User: The target is an ankyrin repeat-containing protein from the 50 kb inversion clade.

Target sequence: MNKNNTVQLKAAAEVGNIDFFYAVIQDDPYILECMDSIPFVETPLHVAASKGHLKFATEIMMLKPSFALKLNQQGFSPIHLAMQNDQTMMVYRFVNLNKDLVRVRGREGMTPLHFASQIGEVDLLAEFLFLCPESLST

Starting minibinder sequence: MSEEERRRREEARRGVRRLQRPYERGPERWTEADVRRLVILSVDAYRDEFPPDLWRRLRRRLEEKYREALRR

In silico complex, binder last:
Amino acid sequence: MNKNNTVQLKAAAEVGNIDFFYAVIQDDPYILECMDSIPFVETPLHVAASKGHLKFATEIMMLKPSFALKLNQQGFSPIHLAMQNDQTMMVYRFVNLNKDLVRVRGREGMTPLHFASQIGEVDLLAEFLFLCPESLST
Amino acid sequence: MSEEERRRREEARRGVRRLQRPYERGPERWTEADVRRLVILSVDAYRDEFPPDLWRRLRRRLEEKYREALRR
Repeated sequence: MNKNNTVQLKAAAEVGNIDFFYAVIQDDPYILECMDSIPFVETPLHVAASKGHLKFATEIMMLKPSFALKLNQQGFSPIHLAMQNDQTMMVYRFVNLNKDLVRVRGREGMTPLHFASQIGEVDLLAEFLFLCPESLST
Repeated sequence: MSEEERRRREEARRGVRRLQRPYERGPERWTEADVRRLVILSVDAYRDEFPPDLWRRLRRRLEEKYREALRR
């Protein structure tokens, strides 16, 4: 995996430039698969989730769904980062695309459901439970 | 906590566990109304795990979501 191309992917995600993202992939076709093989890695989806780039994040979710389950070096998945950065629309987008993300475990076993409960986000909790009723049994 | 309240929570938790069993009972045994009812009962079963004000608002919001879904 080329380190310069990894920096370029994250730069594209930082500003939400999907055309630049695809240009990097075209130049290095295996970069996403290589990134996926690293146990703890900050992917472009983590960056886009933090910044609230909805269209960019949606595109990545369709292209490489496994990135939604990856933890960065601090133990956070993209949806955890979206919640930490008050990107409420991003959180709704994630769980509507993949309801199983309501239960993804991050650092210390924290799930999006646990986080929403701790901060008292009623509308978010209701959406989580409406989409993923089995989450109450964890 | 009253004895009646404890018994009601225990019954709700048993209901949740029955819905979590293997799907051998089949989808025909679980309607959308059954799923909605279970979610509400489960929130009641875990009442002590939420601050009282949050629990009340969550239950009300869930009921609203199910009413909206049924209107479709």

Advisor: The structures here are modeled, so every effect on binding is a prediction rather than a measurement.

User: What does R to H at position 61, in the binder's third helix, do?

Advisor: The variant is predicted to bind far better and becomes the best design so far. The starting design has no reliable placement on the target, whereas H61 rests against target V122 and hydrogen bonds to target D123. A compact ring with polar nitrogens may suit this mixed patch better than long, flexible arginine.

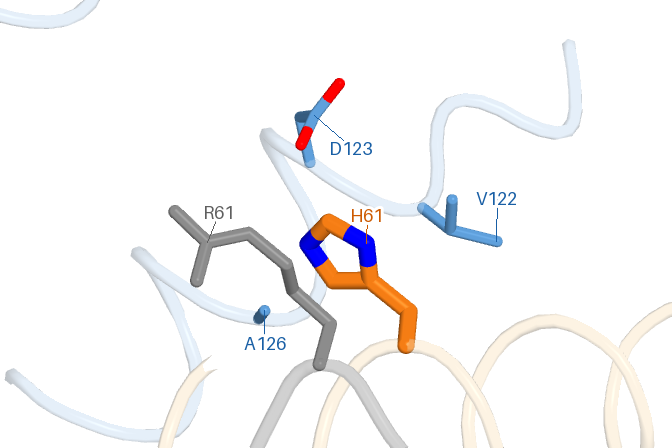
R to H at position 61 near target V122, D123 and A126, with the old side chain gray, the new one orange and target residues blue. In every panel, a dashed line is a polar contact in that particular model; the description keeps to bonds found in a majority of the models.

User: And H to M at position 61?

Advisor: That is expected to reduce affinity sharply, so H61 stays. The model no longer docks the binder convincingly. Methionine could plausibly cover target V122, but it cannot replace the hydrogen bond to D123.

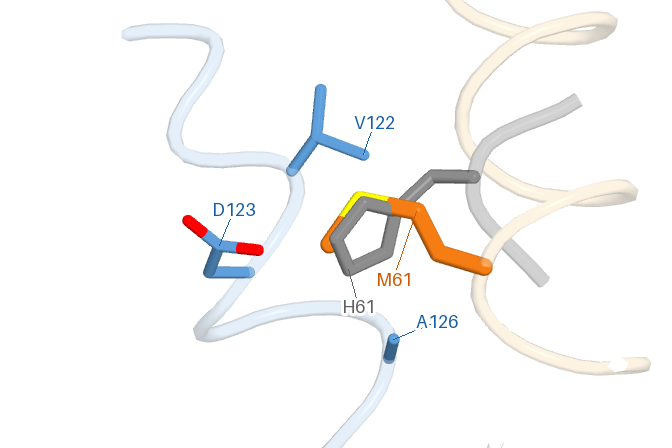
H to M at position 61, beside target V122, D123 and A126.

User: What about V to W at position 43, in the second helix?

Advisor: It makes a much poorer predicted binder and is dropped. V43 only grazes target L129 and L136, and with tryptophan the placement becomes uncertain. There may be too little room for its double ring.

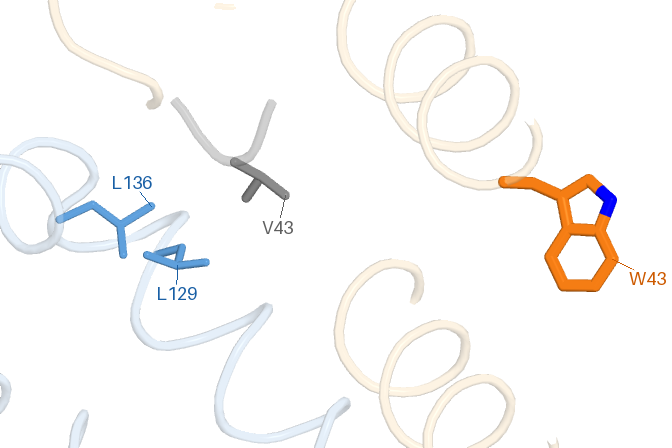
V to W at position 43, overlaid on the earlier pose near target L129 and L136.

User: How does Y to F at position 23, in the first helix, fare?

Advisor: It is predicted to bind worse, so Y23 remains. Tyrosine lies against target P133, while phenylalanine keeps no consistent contact. The missing hydroxyl may help position the ring, though no hydrogen bond to the target appears to account for this.

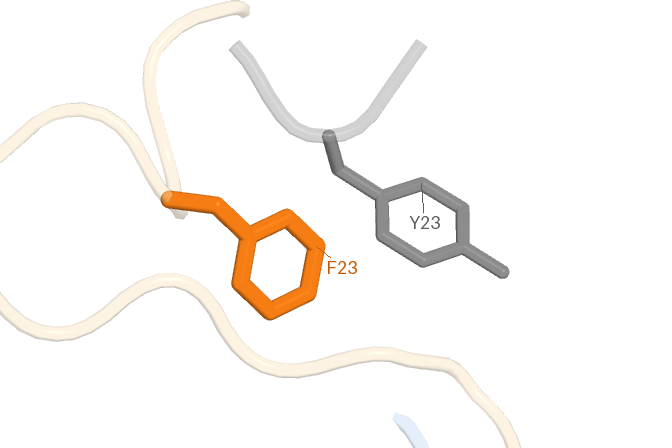
Y to F at position 23, with the old binder overlaid on the new pose.

User: What happens with V to I at position 43?

Advisor: Predicted binding is far worse, and V43 is kept. Its light touch on target L129 and L136 gives way to an unreliable docking. Since one extra carbon does this, as tryptophan does, the position probably has a tight size limit.

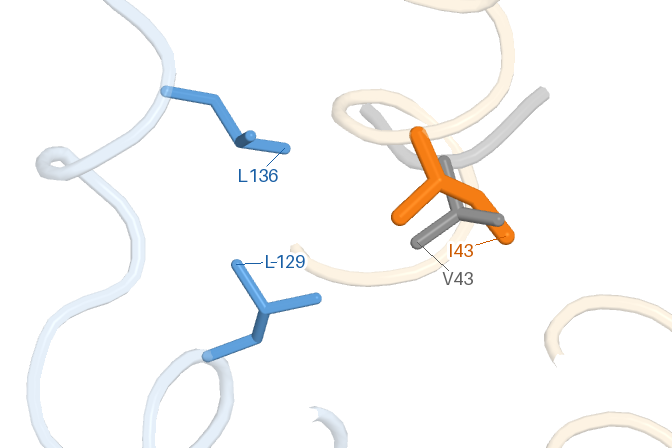
V to I at position 43, beside target L129 and L136.

User: And Y to H at position 66, in the third helix?

Advisor: This is a better predicted binder, and it is now the best design so far. Y66 brushes target F130, while H66 has no lasting target contact. Elsewhere, binder V39 gains packing on target P133 and binder L58 loses it on target V122. The benefit may be indirect, through a small change in how the helices sit.

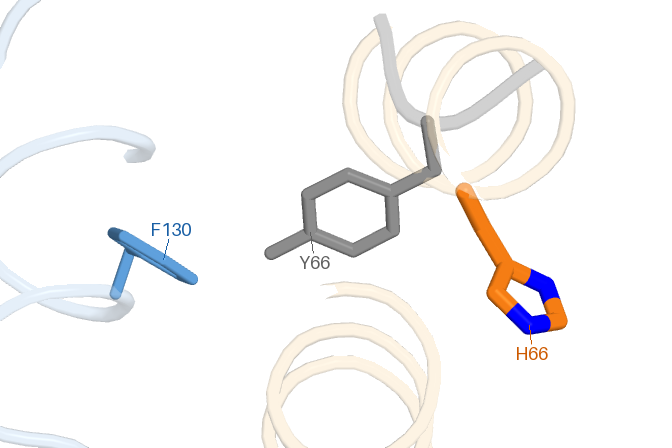
Y to H at position 66, near target F130.

User: What does V to F at position 39, in the second helix, do?

Advisor: Expected affinity falls steeply, so V39 stays. Valine nestles against target L129 and P133, and the phenylalanine variant has no dependable placement. Both are hydrophobic, which suggests that the ring is too bulky here.

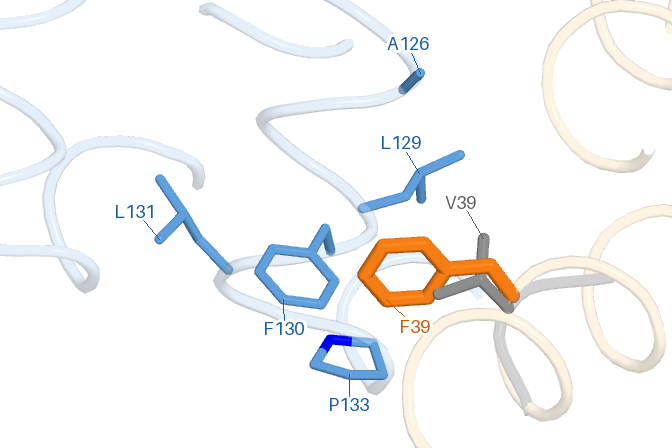
V to F at position 39, overlaid on the earlier pose near target L129, F130 and P133.

User: How about Q to L at position 20, in the first helix?

Advisor: The substitution is expected to enhance affinity, and it joins H61 and H66 in the best design so far. Q20 packs against target E134 and hydrogen bonds to S137. L20 gives up that bond but covers both P133 and E134. Burying the nonpolar proline ring is probably worth more than the polar contact.

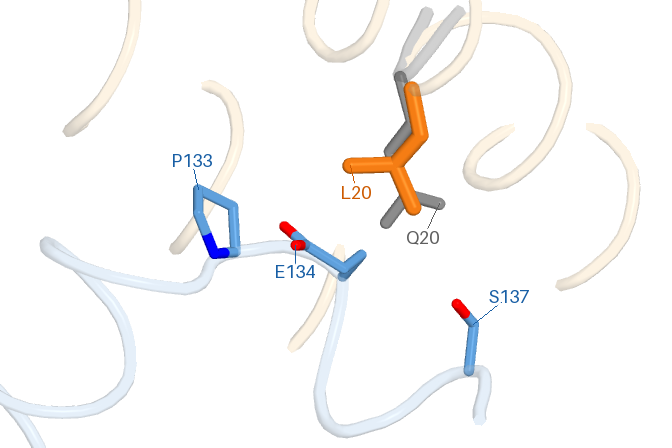
Q to L at position 20, beside target P133, E134 and S137.

User: And R to I at position 36, in the second helix?

Advisor: It is predicted to bind much worse and is set aside. R36 leans on target F130, but with isoleucine the binder has no clear seat. Arginine's long chain and flat, charged tip can lie along an aromatic ring, which a short, branched side chain may be unable to match.

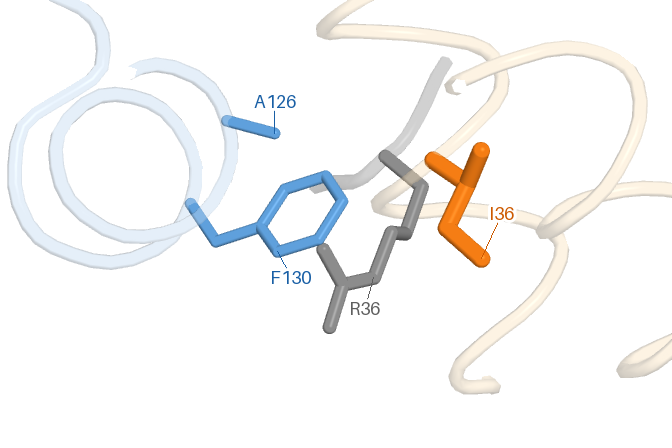
R to I at position 36, near target A126 and F130.

User: What about L to D at position 20?

Advisor: The variant is a far poorer predicted binder, so L20 is retained. D20 loses leucine's contacts with target P133 and E134, and the binder shifts. Its Y23 leaves P133 and its E24 moves away from E134, while its R8, R9 and A12 meet target L63, Y22 and E59, respectively. Aspartate probably covers proline poorly and is repelled by E134.

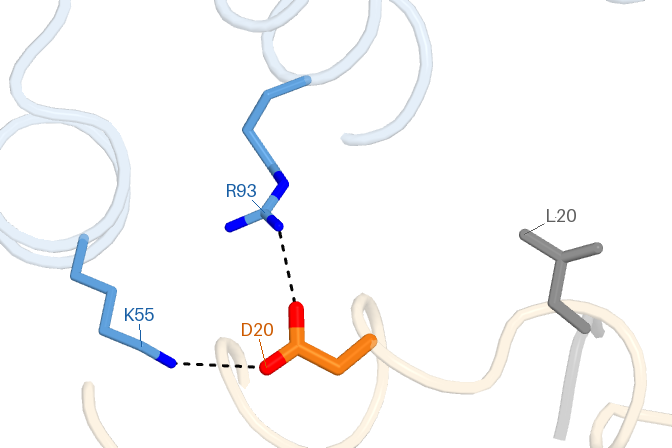
L to D at position 20, with the old binder overlaid on the new pose and target K55 and R93 drawn.

User: How does F to D at position 50, in a binder loop, fare?

Advisor: A large loss of affinity is expected, and F50 stays. Its ring sits against target L136, whereas the aspartate variant cannot be placed with confidence. A small, charged group is probably a poor partner for that leucine.

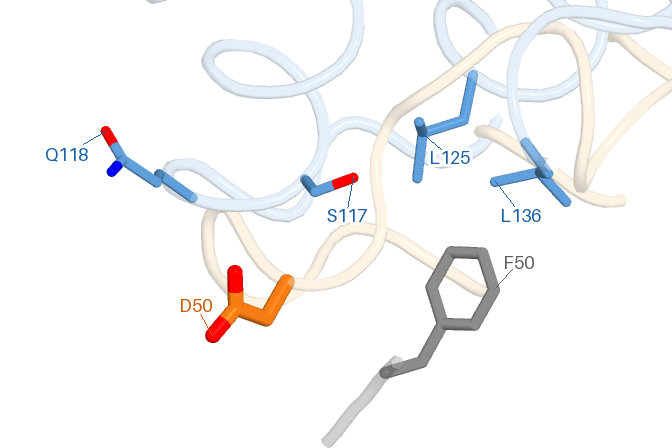
F to D at position 50, overlaid on the earlier pose near target S117, Q118, L125 and L136.

User: And R to K at position 17, in the first helix?

Advisor: It is predicted to bind far worse, so R17 remains. Arginine only skims target S137, yet lysine leaves the docking uncertain despite having the same charge. So faint a contact does not explain the size of the effect.

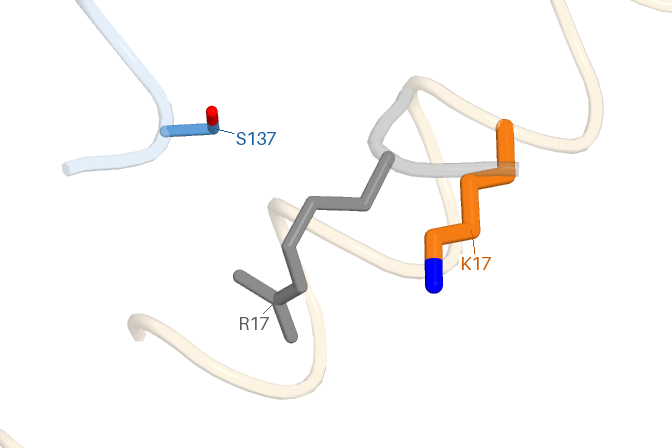
R to K at position 17, near target S137.

User: What does E to D at position 28, in a binder loop, do?

Advisor: This gives a much poorer predicted binder, and E28 is kept. Neither residue holds a contact with the target, and binder L58 even regains its packing on target V122. The contacts leave the loss unexplained.

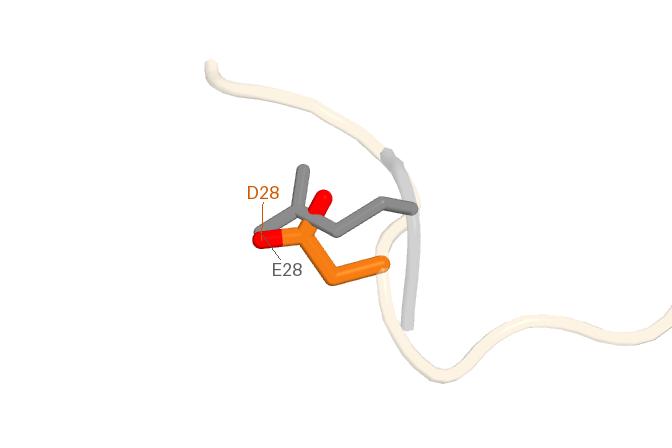
A close-up of E to D at position 28.

User: What about Y to R at position 23?

Advisor: It is expected to reduce affinity greatly and is discarded. Tyrosine's packing on target P133 disappears, R23 finds no stable partner, and binder E24 moves away from target E134. With phenylalanine also falling short, the position seems to need both the ring and its hydroxyl.

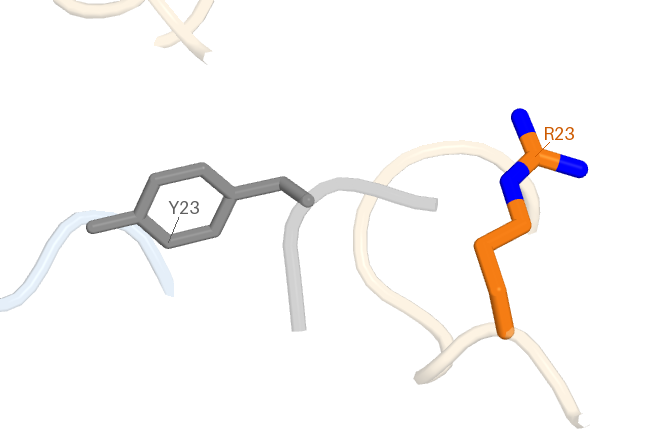
Y to R at position 23, with the old binder overlaid on the new pose.

User: And E to N at position 24, in the first helix?

Advisor: Predicted binding is much worse, so E24 stays. Glutamate sits near the like charge of target E134, which N24 just grazes. Removing that repulsion might be expected to help, so the contacts give no explanation. Asparagine's weaker tendency to form helices could play a part.

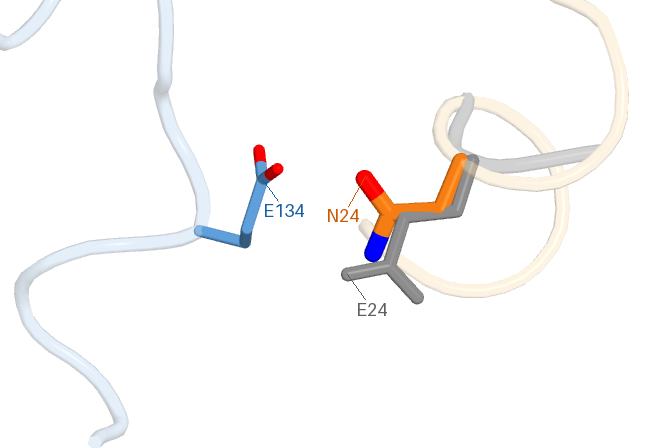
E to N at position 24, beside target E134.

User: How does Y to V at position 46, in the second helix, turn out?

Advisor: It is a poorer predicted binder and is not carried forward. Y46 covers target L136 and S137, while V46 hardly reaches L136. Binder V16 picks up both residues, and binder R17 hydrogen bonds to the S137 backbone. However, binder L38 loses target P133 and binder F50 loses L136, so the rearrangement apparently cannot make up for the missing ring.

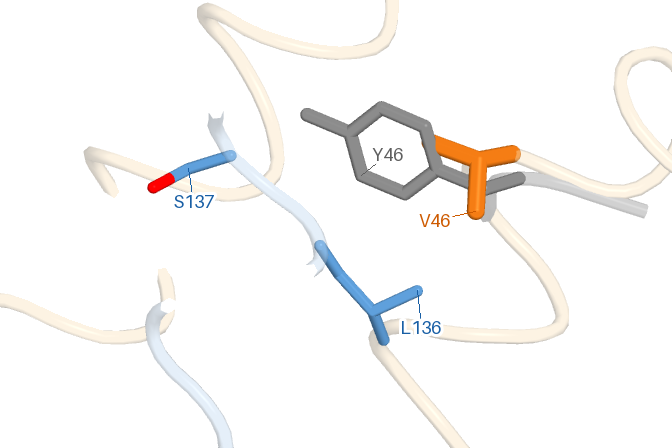
Y to V at position 46, beside target L136 and S137.

User: What happens with S to N at position 42, in the second helix?

Advisor: The variant is predicted to bind far worse, and S42 is kept. Both side chains make only glancing contact with target P133 and L136, so the contacts do not reveal why. A larger polar group may be awkward beside these nonpolar residues.

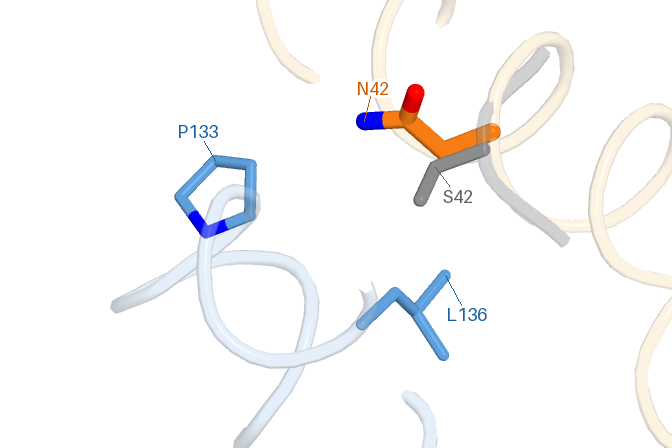
S to N at position 42, near target P133 and L136.

User: And L to W at position 20?

Advisor: That is expected to reduce affinity, so L20 stays. W20 keeps leucine's contact with target P133 but loses E134. Binder Y23 and L38 also come off P133, and binder E24 moves away from E134. The large ring may be displacing its neighbors from the proline.

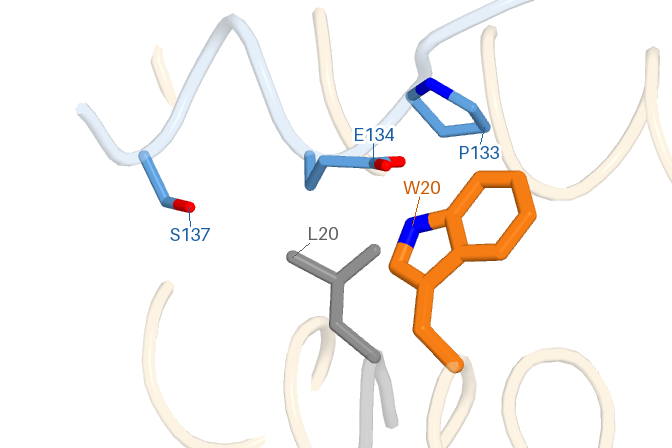
L to W at position 20, beside target P133, E134 and S137.

User: Which design is best overall?

Advisor: It carries R to H at position 61, Y to H at position 66 and Q to L at position 20. It is predicted to bind far better than the start, with a confidently modeled interface.

Final sequence: MSEEERRRREEARRGVRRLLRPYERGPERWTEADVRRLVILSVDAYRDEFPPDLWRRLRRHLEEKHREALRR

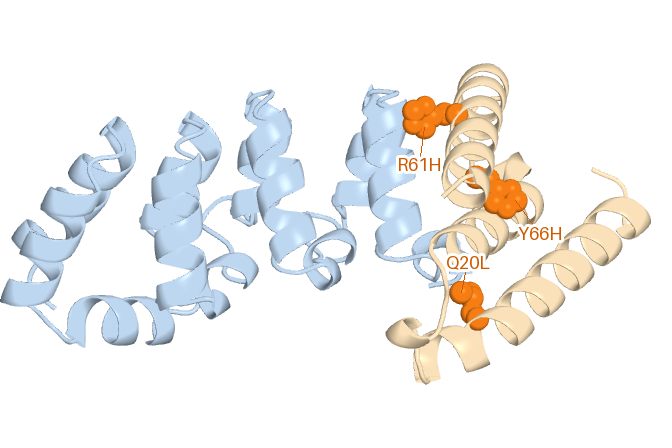
The final complex, with the target pale blue, the binder pale orange and the side chains that differ from the start as orange spheres.

User: What does this target want from a binder?

Advisor: The predictions favor closely fitted, mostly nonpolar packing, with a polar anchor at binder position 61. Histidine there touches target V122 and hydrogen bonds to D123. Nearby, binder L54, R57, L58 and L62, all untested, together cover target S117, G120, V122, L125 and A126.

Target P133 gathers binder L20, Y23, L38 and V39. The predictions favor a medium-sized hydrophobic residue at 20, tyrosine at 23 and compact valine at 39. Target F130 is met by binder E32, V35 and R36, with arginine preferred over isoleucine at 36. Target L136 appears to suit the aromatic rings of binder Y46 and F50.

The predictions argue against extra bulk at binder positions 20, 39, 42 and 43, aspartate at 20 or 50, and a small side chain at 46. They also favor H66, R17, E24 and E28 for reasons the contacts do not settle, so a residue that makes little contact with the target is not necessarily free to change.